# Dressing Two Helices for a Glyoxalase-Family Surface

Picture the surface that the binder covers: strands bearing aromatic, polar and sulfur-containing side chains, two phenylalanines on a nearby helix, and loops around the edge that mix greasy and acidic residues. It belongs to a glyoxalase/fosfomycin resistance/dioxygenase domain-containing protein. The binder is a small helical protein of 83 residues. Everything said here about structure and binding is computed; none of it has been measured.

Target sequence: MPAGLHPYLNFDGDAREAFEFYGRALGAVPQFATFGEFGALPADDPHADKIMHGSLEVSDLIKLYVSDVVEGMAPYVRGTNVTLSLMGDDETLLRSAFQKLSEGGSIEMPLEKQMWGDVYGTFTDRFGIVWQVNISSPEAG

Starting binder sequence: SKILKRRIRFLKAMKRLLKKRLKEAGFSEEDLKKYPYKEGNNEQAVFNFMAKAAVEPDVSLESIAIAYQYASHYLEEAIEEAQ

Co-folded model of the target and the binder:
Amino acid sequence: MPAGLHPYLNFDGDAREAFEFYGRALGAVPQFATFGEFGALPADDPHADKIMHGSLEVSDLIKLYVSDVVEGMAPYVRGTNVTLSLMGDDETLLRSAFQKLSEGGSIEMPLEKQMWGDVYGTFTDRFGIVWQVNISSPEAG
Amino acid sequence: SKILKRRIRFLKAMKRLLKKRLKEAGFSEEDLKKYPYKEGNNEQAVFNFMAKAAVEPDVSLESIAIAYQYASHYLEEAIEEAQ
């Protein structure tokens, strides 16, 4: 199996909402395993429906994982040292992704053509995840 | 405490699920000795790793074995803390 890099995202209870949103924005359907259905918490625990592990497979190159952080597991701490970057030459897909993922969030740099020829922008989505989008202009075509 | 009880229950479930996967694949207790627990890990990453190894179909047996060793270690620590 070739090597791959798949971001694993951690949320404070809203992983299902986030990944359903990402699925709509990116054109894929997430899969979820809850704490309750795998017996990691009792079925009547208030966190039983939280996401123990989930996945979103957009393409062979774009795969995301997710879990909710629940008290007793690892602590939830938001950092500033990671940004997700969507890159490629599929302008229709990447413009649509920027528009949909940034809904309800904060756009730090609007998606615009840069001096070097690529179209680039950055935003923080409504769940606090920071994204960049870069649309390449292939030379000669 | 309530938080510690939740942690113990989660770790017991991880250990059970991972061992079931190892047993189904014919992975022996002797094979597990090749993958001892190692300190110095990011706890969030380990918990993500255990959950992934318990449920994802395409996780290697080596990864499942390593995840099992982490679940066992953290469970022992949590039980000791509860006393």

Two binder helices do most of the touching. On helix 1, Phe10 sits among the target's Phe35, Ala40, Met52 and Met73, while Arg6 forms a salt bridge with the target's Asp45. On helix 3, Asn48 hydrogen-bonds to the target's Asn10 and Ser67. This design is the first incumbent, and each trial edits whichever design is the incumbent at that point.

## Arg9Ile/Asn48Phe

Could Arg9Ile/Asn48Phe give the binder a tighter hold on the target? No, a much looser hold is predicted, and the incumbent stays. Arg9, on helix 1, lies against the target's Leu41 and Pro42. Asn48, on helix 3, touches Tyr8 and hydrogen-bonds to Asn10 and Ser67. The variant has no reliable modelled pose, so its new contacts are unknown. One likely problem is that phenylalanine's side chain cannot replace those hydrogen bonds.

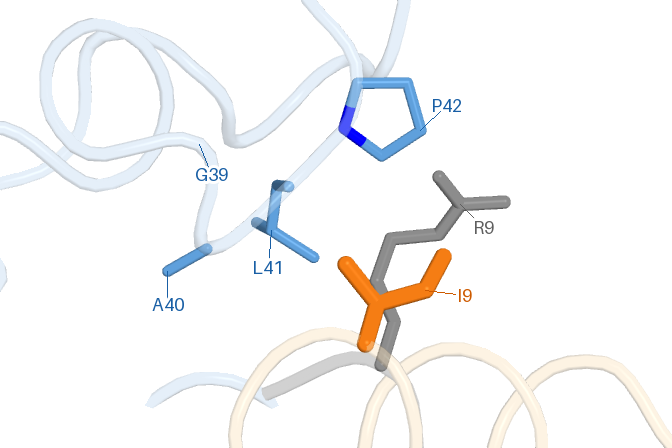
Arg9Ile in close-up, old side chain gray and new one orange, with the target's Gly39, Ala40, Leu41 and Pro42 in blue. Here and below, any dashes link polar atoms that lie close in one sampled model; some don't hold up in repeat predictions, and the text doesn't count them.

## Ala13Val/Met14Phe/Lys52Tyr/Glu56Gly

Does the Ala13Val/Met14Phe/Lys52Tyr/Glu56Gly variant lose affinity for the target? Yes, affinity is predicted to be lost, and the incumbent stays. On helix 1, Val13 adds the target's Phe38 to its contacts and Phe14 stays on Met52. On helix 3, Tyr52 keeps both His53 and Tyr65. The clearest local loss is in the loop after it, where Glu56 hydrogen-bonds to His53 and glycine, with no side chain, hardly reaches it. That may contribute, though four edits arrive together.

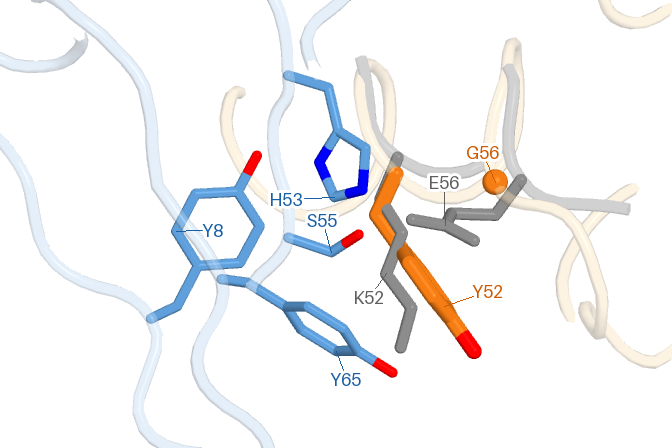
Lys52Tyr and Glu56Gly in close-up, with the target's Tyr8, His53, Ser55 and Tyr65.

## Arg6Met/Arg7Phe/Phe10Pro/Met14Ile

What is the expected binding outcome of Arg6Met/Arg7Phe/Phe10Pro/Met14Ile relative to the incumbent? Likely severely impaired, so the incumbent stays. All four positions lie on helix 1. Arg6 pairs with the target's Asp45, Arg7 hydrogen-bonds to the backbone of Gly72, Phe10 fills a greasy patch and Met14 rests on Met52. No dependable pose emerges for the variant. Proline tends to disrupt helices, which may be part of the trouble, as may the loss of two positive charges.

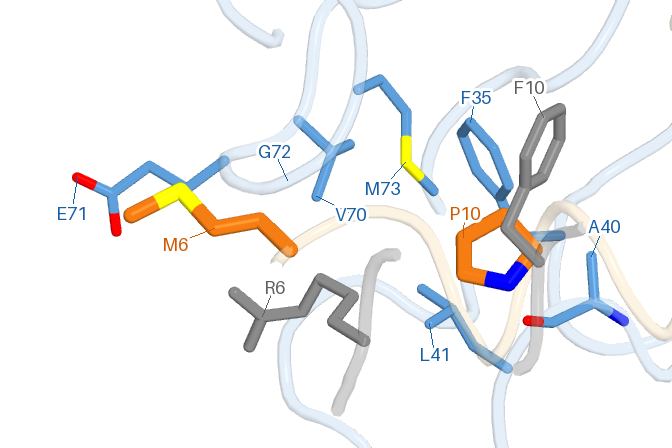
Arg6Met and Phe10Pro, with the variant laid onto the earlier design's pose, near the target's Phe35, Ala40, Leu41, Val70, Glu71, Gly72 and Met73.

## Arg7Trp/Asn48Ser

Could Arg7Trp/Asn48Ser give the binder a tighter hold on the target? No, the prediction is a looser hold, and the incumbent stays. Trp7 leaves the target's Gly72, losing a hydrogen bond to its backbone, and leans on Met73 instead. Ser48 still touches Tyr8 but loses the hydrogen bonds to Asn10 and Ser67. Serine is shorter than asparagine, which probably explains that second loss. The trial cannot say which edit costs more.

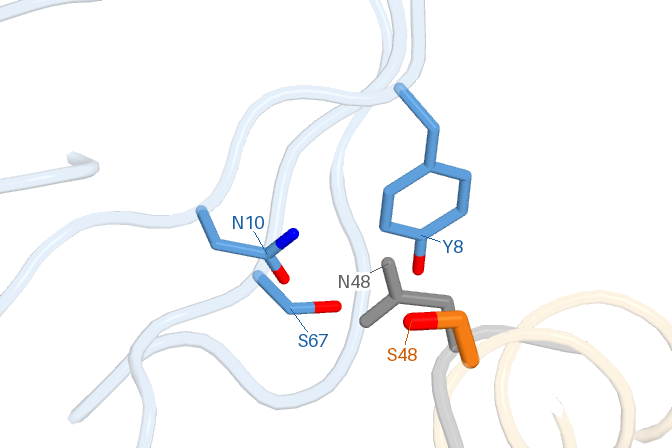
Asn48Ser in close-up, with the target's Tyr8, Asn10 and Ser67.

## Phe10Gln/Ala13Leu/Arg16Ala/Leu17Asn

Does the Phe10Gln/Ala13Leu/Arg16Ala/Leu17Asn variant lose affinity for the target? Yes, a large loss is predicted, and the incumbent stays. These helix 1 residues meet the target along one stretch: Phe10 in its greasy patch, Ala13 on Ala40, Arg16 hydrogen-bonding to the backbone of Phe38, and Leu17 on Phe38 itself. The variant's pose cannot be trusted. Putting polar side chains at 10 and 17, where greasy ones meet greasy surface, is a plausible cause.

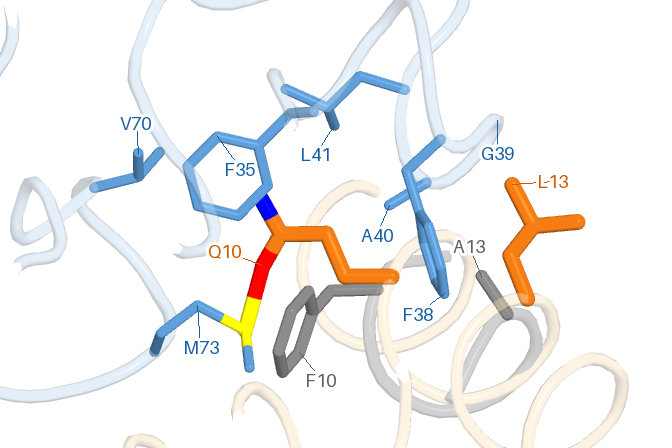
Phe10Gln and Ala13Leu in close-up, with the target's Phe35, Phe38, Gly39, Ala40, Leu41, Val70 and Met73.

## Arg9Gly/Leu17Phe/Gln44Asn

What is the expected binding outcome of Arg9Gly/Leu17Phe/Gln44Asn relative to the incumbent? Likely comparable, so the incumbent stays. Gly9 gives up the target's Leu41 and Pro42. Phe17 remains on Phe38, one greasy side chain standing in for another. On helix 3, Asn44 loses touch with Asn10 but keeps Ala74 and the hydrogen bond to the backbone of Pro75. Small losses may be offset by new contacts elsewhere, including a salt bridge from Arg6 to Glu71.

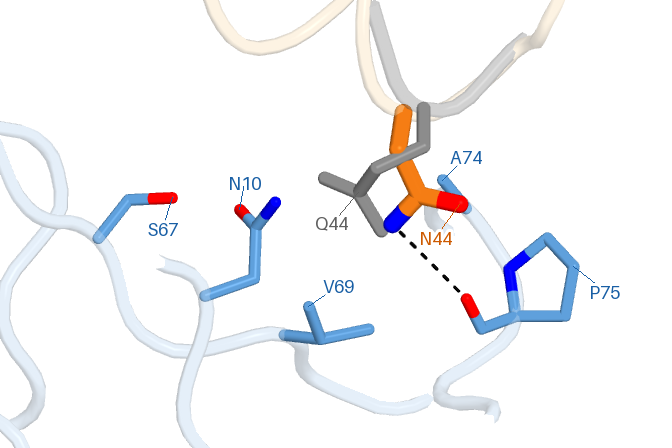
Gln44Asn in close-up, with the target's Asn10, Ser67, Val69, Ala74 and Pro75.

## Phe10Leu/Lys52Glu/Glu56Leu

Could Phe10Leu/Lys52Glu/Glu56Leu give the binder a tighter hold on the target? No, a looser hold is predicted, and the incumbent stays. Leu10 keeps the target's Phe35 and gains Leu41 and Gly72, but loses Ala40, Met52 and Met73. Glu52 trades His53 for Tyr8, and Leu56 touches His53 without the hydrogen bond. Leucine is smaller than phenylalanine and has no ring, so it may fill the patch less well.

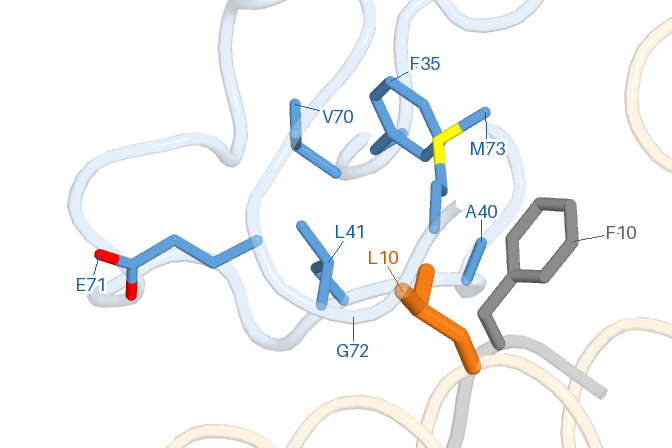
Phe10Leu in close-up, with the target's Phe35, Ala40, Leu41, Val70, Glu71, Gly72 and Met73.

## Lys38Gln/Ala54Val

Does the Lys38Gln/Ala54Val variant lose affinity for the target? No, it is predicted to gain affinity. Both edits carry forward in the new incumbent. Residue 38, in a loop, has no steady contact before or after. Residue 54, on helix 3, has none as alanine but meets the target's Phe38 as valine. The larger greasy side chain is a reasonable explanation, though the two edits are not separated.

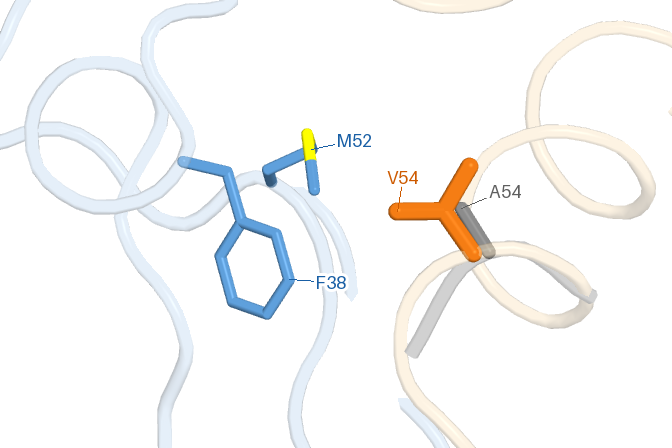
Ala54Val in close-up, with the target's Phe38 and Met52.

## Arg16Val/Phe47Met/Asn48Ser

What is the expected binding outcome of Arg16Val/Phe47Met/Asn48Ser relative to the incumbent? Likely impaired, so the incumbent stays. Arg16 only grazes the target's Gly39 by now, and Val16 touches nothing steadily. On helix 3, Met47 has a weaker grip on Met73 than Phe47 does. Ser48 stays on Tyr8 but drops the hydrogen bond to Asn10, again perhaps because it is shorter.

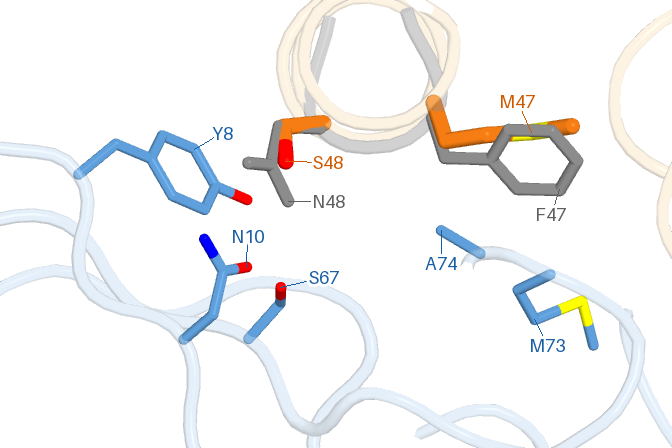
Asn48Ser and Phe47Met in close-up, with the target's Tyr8, Asn10, Ser67, Met73 and Ala74.

## Arg9His/Asn41Ala/Lys52Arg/Ser63Glu

Could Arg9His/Asn41Ala/Lys52Arg/Ser63Glu give the binder a tighter hold on the target? Yes, a tighter hold is predicted, and all four edits join the incumbent. His9 packs on the target's Leu41 and Pro42 and hydrogen-bonds to the backbone of Gly39; Arg9 touched only Pro42. Arg52 keeps the positive charge and the contacts with His53 and Tyr65. Residues 41 and 63 make no steady contact in either version. The new contacts at His9 are the likeliest local reason.

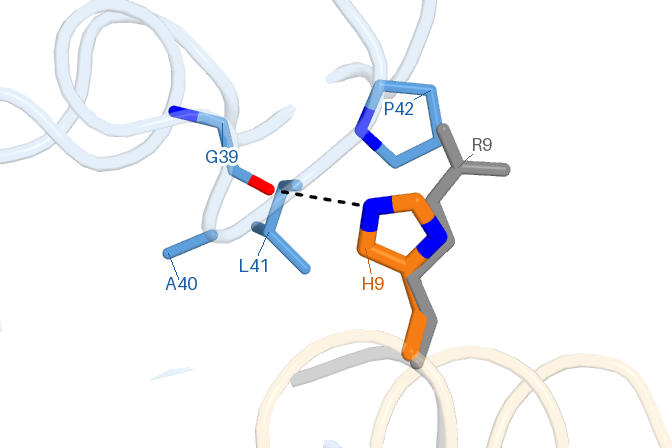
Arg9His in close-up, with the target's Gly39, Ala40, Leu41 and Pro42.

## Arg6Lys/His9Asn/Glu43Ile/Phe47Leu

Does the Arg6Lys/His9Asn/Glu43Ile/Phe47Leu variant lose affinity for the target? Yes, a loss is predicted, and the incumbent stays. Lys6 keeps the charge but not the salt bridge with the target's Asp45, and only grazes Glu71. Asn9 loses every steady contact. Ile43 has a weak touch on Met73 and Ala74, while Leu47 holds Met73. The emptied positions 6 and 9 may matter most, so charge alone does not seem enough at 6.

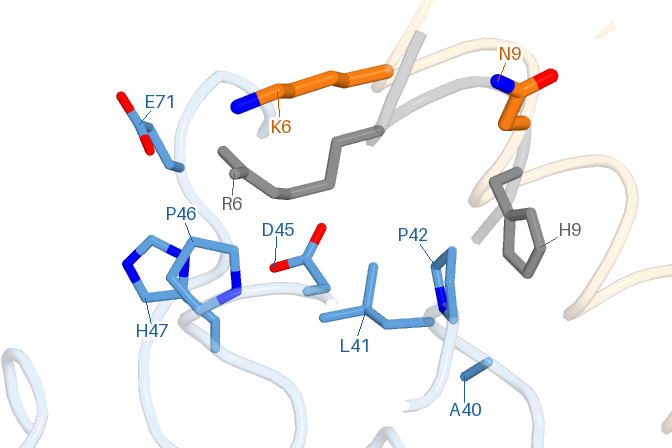
Arg6Lys and His9Asn in close-up, with the target's Ala40, Leu41, Pro42, Asp45, Pro46, His47 and Glu71.

## Ile3Asn/His9Gln/Asn48Trp

What is the expected binding outcome of Ile3Asn/His9Gln/Asn48Trp relative to the incumbent? Likely severely impaired, so the incumbent stays. Ile3 rests on the target's Glu71, His9 on Leu41 and Pro42, and Asn48 on Tyr8 with a hydrogen bond to Asn10. The model finds no convincing pose for the variant. Tryptophan is far bulkier than asparagine and may not fit at 48, but the contacts cannot confirm it.

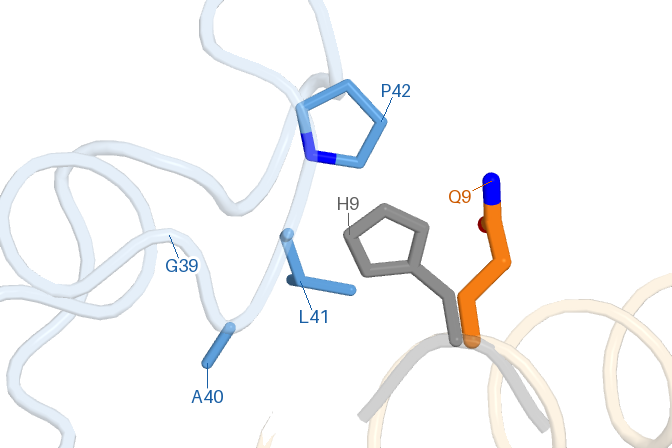
His9Gln in close-up, with the target's Gly39, Ala40, Leu41 and Pro42.

## Ile3Tyr/Arg6Val/Phe10Ser/Ala51Tyr

Could Ile3Tyr/Arg6Val/Phe10Ser/Ala51Tyr give the binder a tighter hold on the target? No, a looser hold is predicted, and the incumbent stays. Tyr51, on helix 3, gains the target's Phe35 and Ser67 while keeping Met52. On helix 1, Tyr3 and Val6 both settle on Gly72, and Ser10 keeps only Ala40. Uncharged valine cannot form the salt bridge with Asp45, and small, polar serine leaves most of the greasy patch bare. These losses plausibly outweigh the gains.

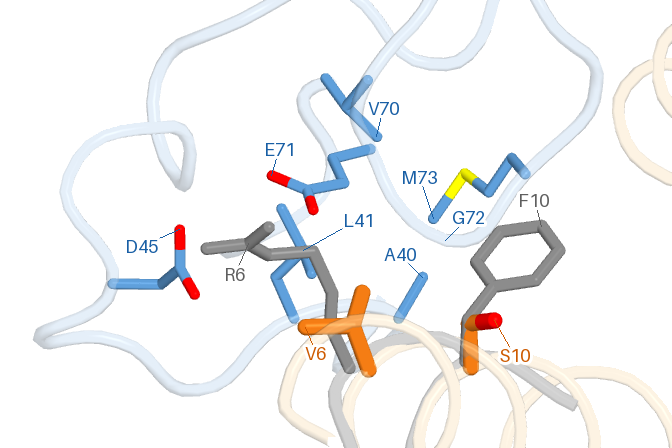
Arg6Val and Phe10Ser in close-up, with the target's Ala40, Leu41, Asp45, Val70, Glu71, Gly72 and Met73.

## Phe10Trp/Glu56Tyr

Does the Phe10Trp/Glu56Tyr variant lose affinity for the target? Yes, a large loss is predicted, and the incumbent stays. Yet Trp10 touches the same four target residues as Phe10, and Tyr56 keeps both the packing and the hydrogen bond to His53. The listed contacts do not explain the result. Tryptophan's extra bulk could strain the patch, but that is only a guess.

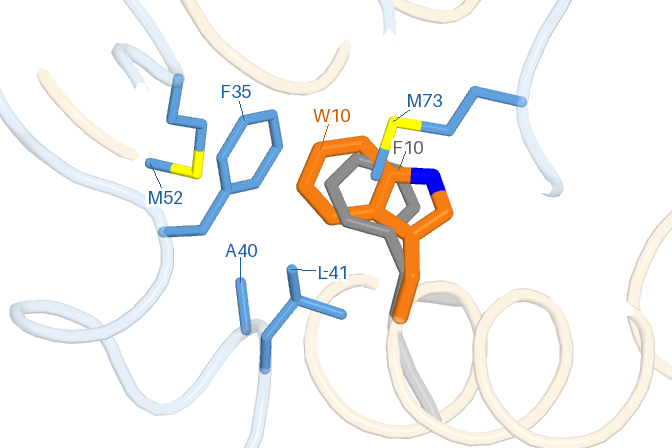
Phe10Trp in close-up, with the target's Phe35, Ala40, Leu41, Met52 and Met73.

## Arg16Ile/Gln44Leu/Phe47Leu/Val54Arg

What is the expected binding outcome of Arg16Ile/Gln44Leu/Phe47Leu/Val54Arg relative to the incumbent? Likely impaired, so the incumbent stays. Leu44 loses a hydrogen bond to the target's Asn10 but adds Val69. Leu47 adds Ala74, and Arg54 touches Met52 as well as Phe38. Ile16 touches nothing steadily. Elsewhere, His9 loses its hydrogen bond and Phe10 loses Met52. A charged side chain at 54, beside greasy residues, may be unfavorable, but no edit is isolated.

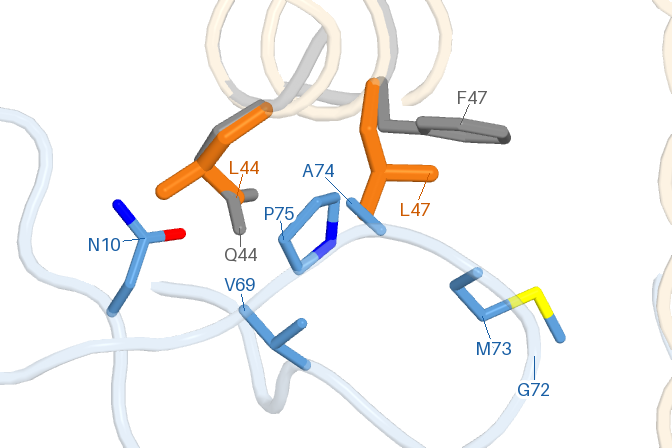
Gln44Leu and Phe47Leu in close-up, with the target's Asn10, Val69, Gly72, Met73, Ala74 and Pro75.

## Arg7Tyr/Gln44Leu/Ala51Asn

Could Arg7Tyr/Gln44Leu/Ala51Asn give the binder a tighter hold on the target? Yes, a tighter hold is predicted, and all three edits enter the incumbent. Tyr7 swaps the target's Gly72 for Met73, and Leu44 keeps Asn10 through packing alone. Asn51 stays on Met52 and adds a hydrogen bond to its backbone, which alanine's side chain cannot make. That gain may help, as may Phe47's new contact with Phe35, though several older contacts disappear.

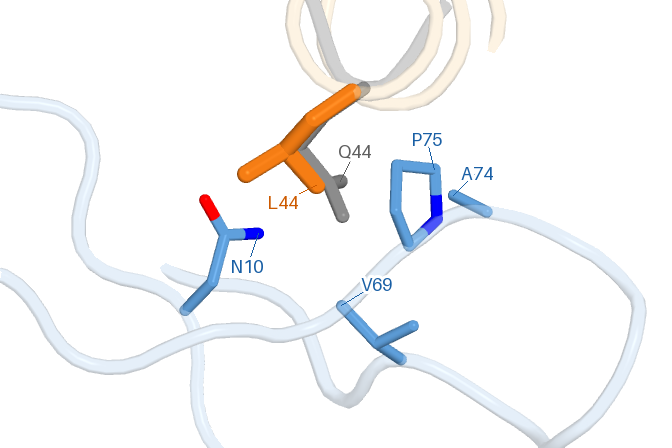
Gln44Leu in close-up, with the target's Asn10, Val69, Ala74 and Pro75.

## The design that remains

The incumbent is now the best design overall, predicted to bind far better than the starting one. It carries Arg7Tyr, Arg9His, Lys38Gln, Asn41Ala, Gln44Leu, Ala51Asn, Lys52Arg, Ala54Val and Ser63Glu.

Final binder sequence: SKILKRYIHFLKAMKRLLKKRLKEAGFSEEDLKKYPYQEGANELAVFNFMNRAVVEPDVSLEEIAIAYQYASHYLEEAIEEAQ

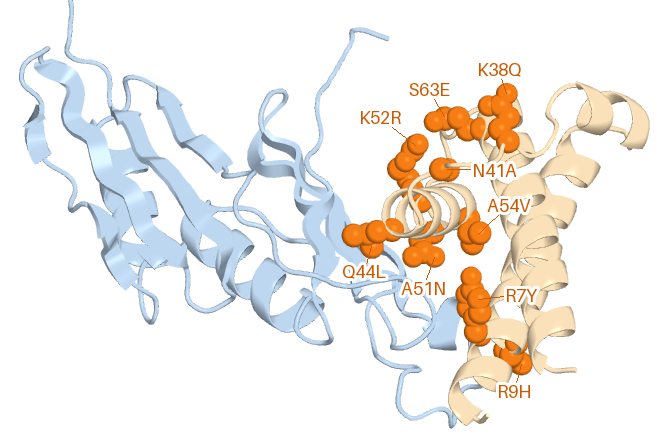
The whole final complex, target pale blue and binder pale orange, with side chains that differ from the start shown as orange spheres.

## What this target wants from a binder

What do the predictions favor? At the center of helix 1, they favor phenylalanine at 10, against the target's Phe35, Ala40 and Met73; proline, glutamine, leucine, serine and tryptophan all appear in losing trials. Beside it, arginine at 6 suits acidic Asp45, and methionine, lysine and valine all fare worse in company. Position 9 favors histidine over the asparagine and glutamine tried later, though glycine in place of the original arginine costs little.

On helix 3, asparagine at 48 offers polar contacts that serine only partly replaces, and bulky aromatics there accompany large losses. Phenylalanine at 47 outlasts methionine and leucine. A modest greasy side chain at 54 suits Phe38, asparagine at 51 suits the Met52 backbone, and a positive charge at 52 sits well by His53 and Tyr65. Glutamate at 56 keeps its place against His53.

Avoid, then, stripping the greasy center, removing the charge at 6, or crowding 48. Hold these lessons loosely: every trial combines edits, so none of these positions is tested alone.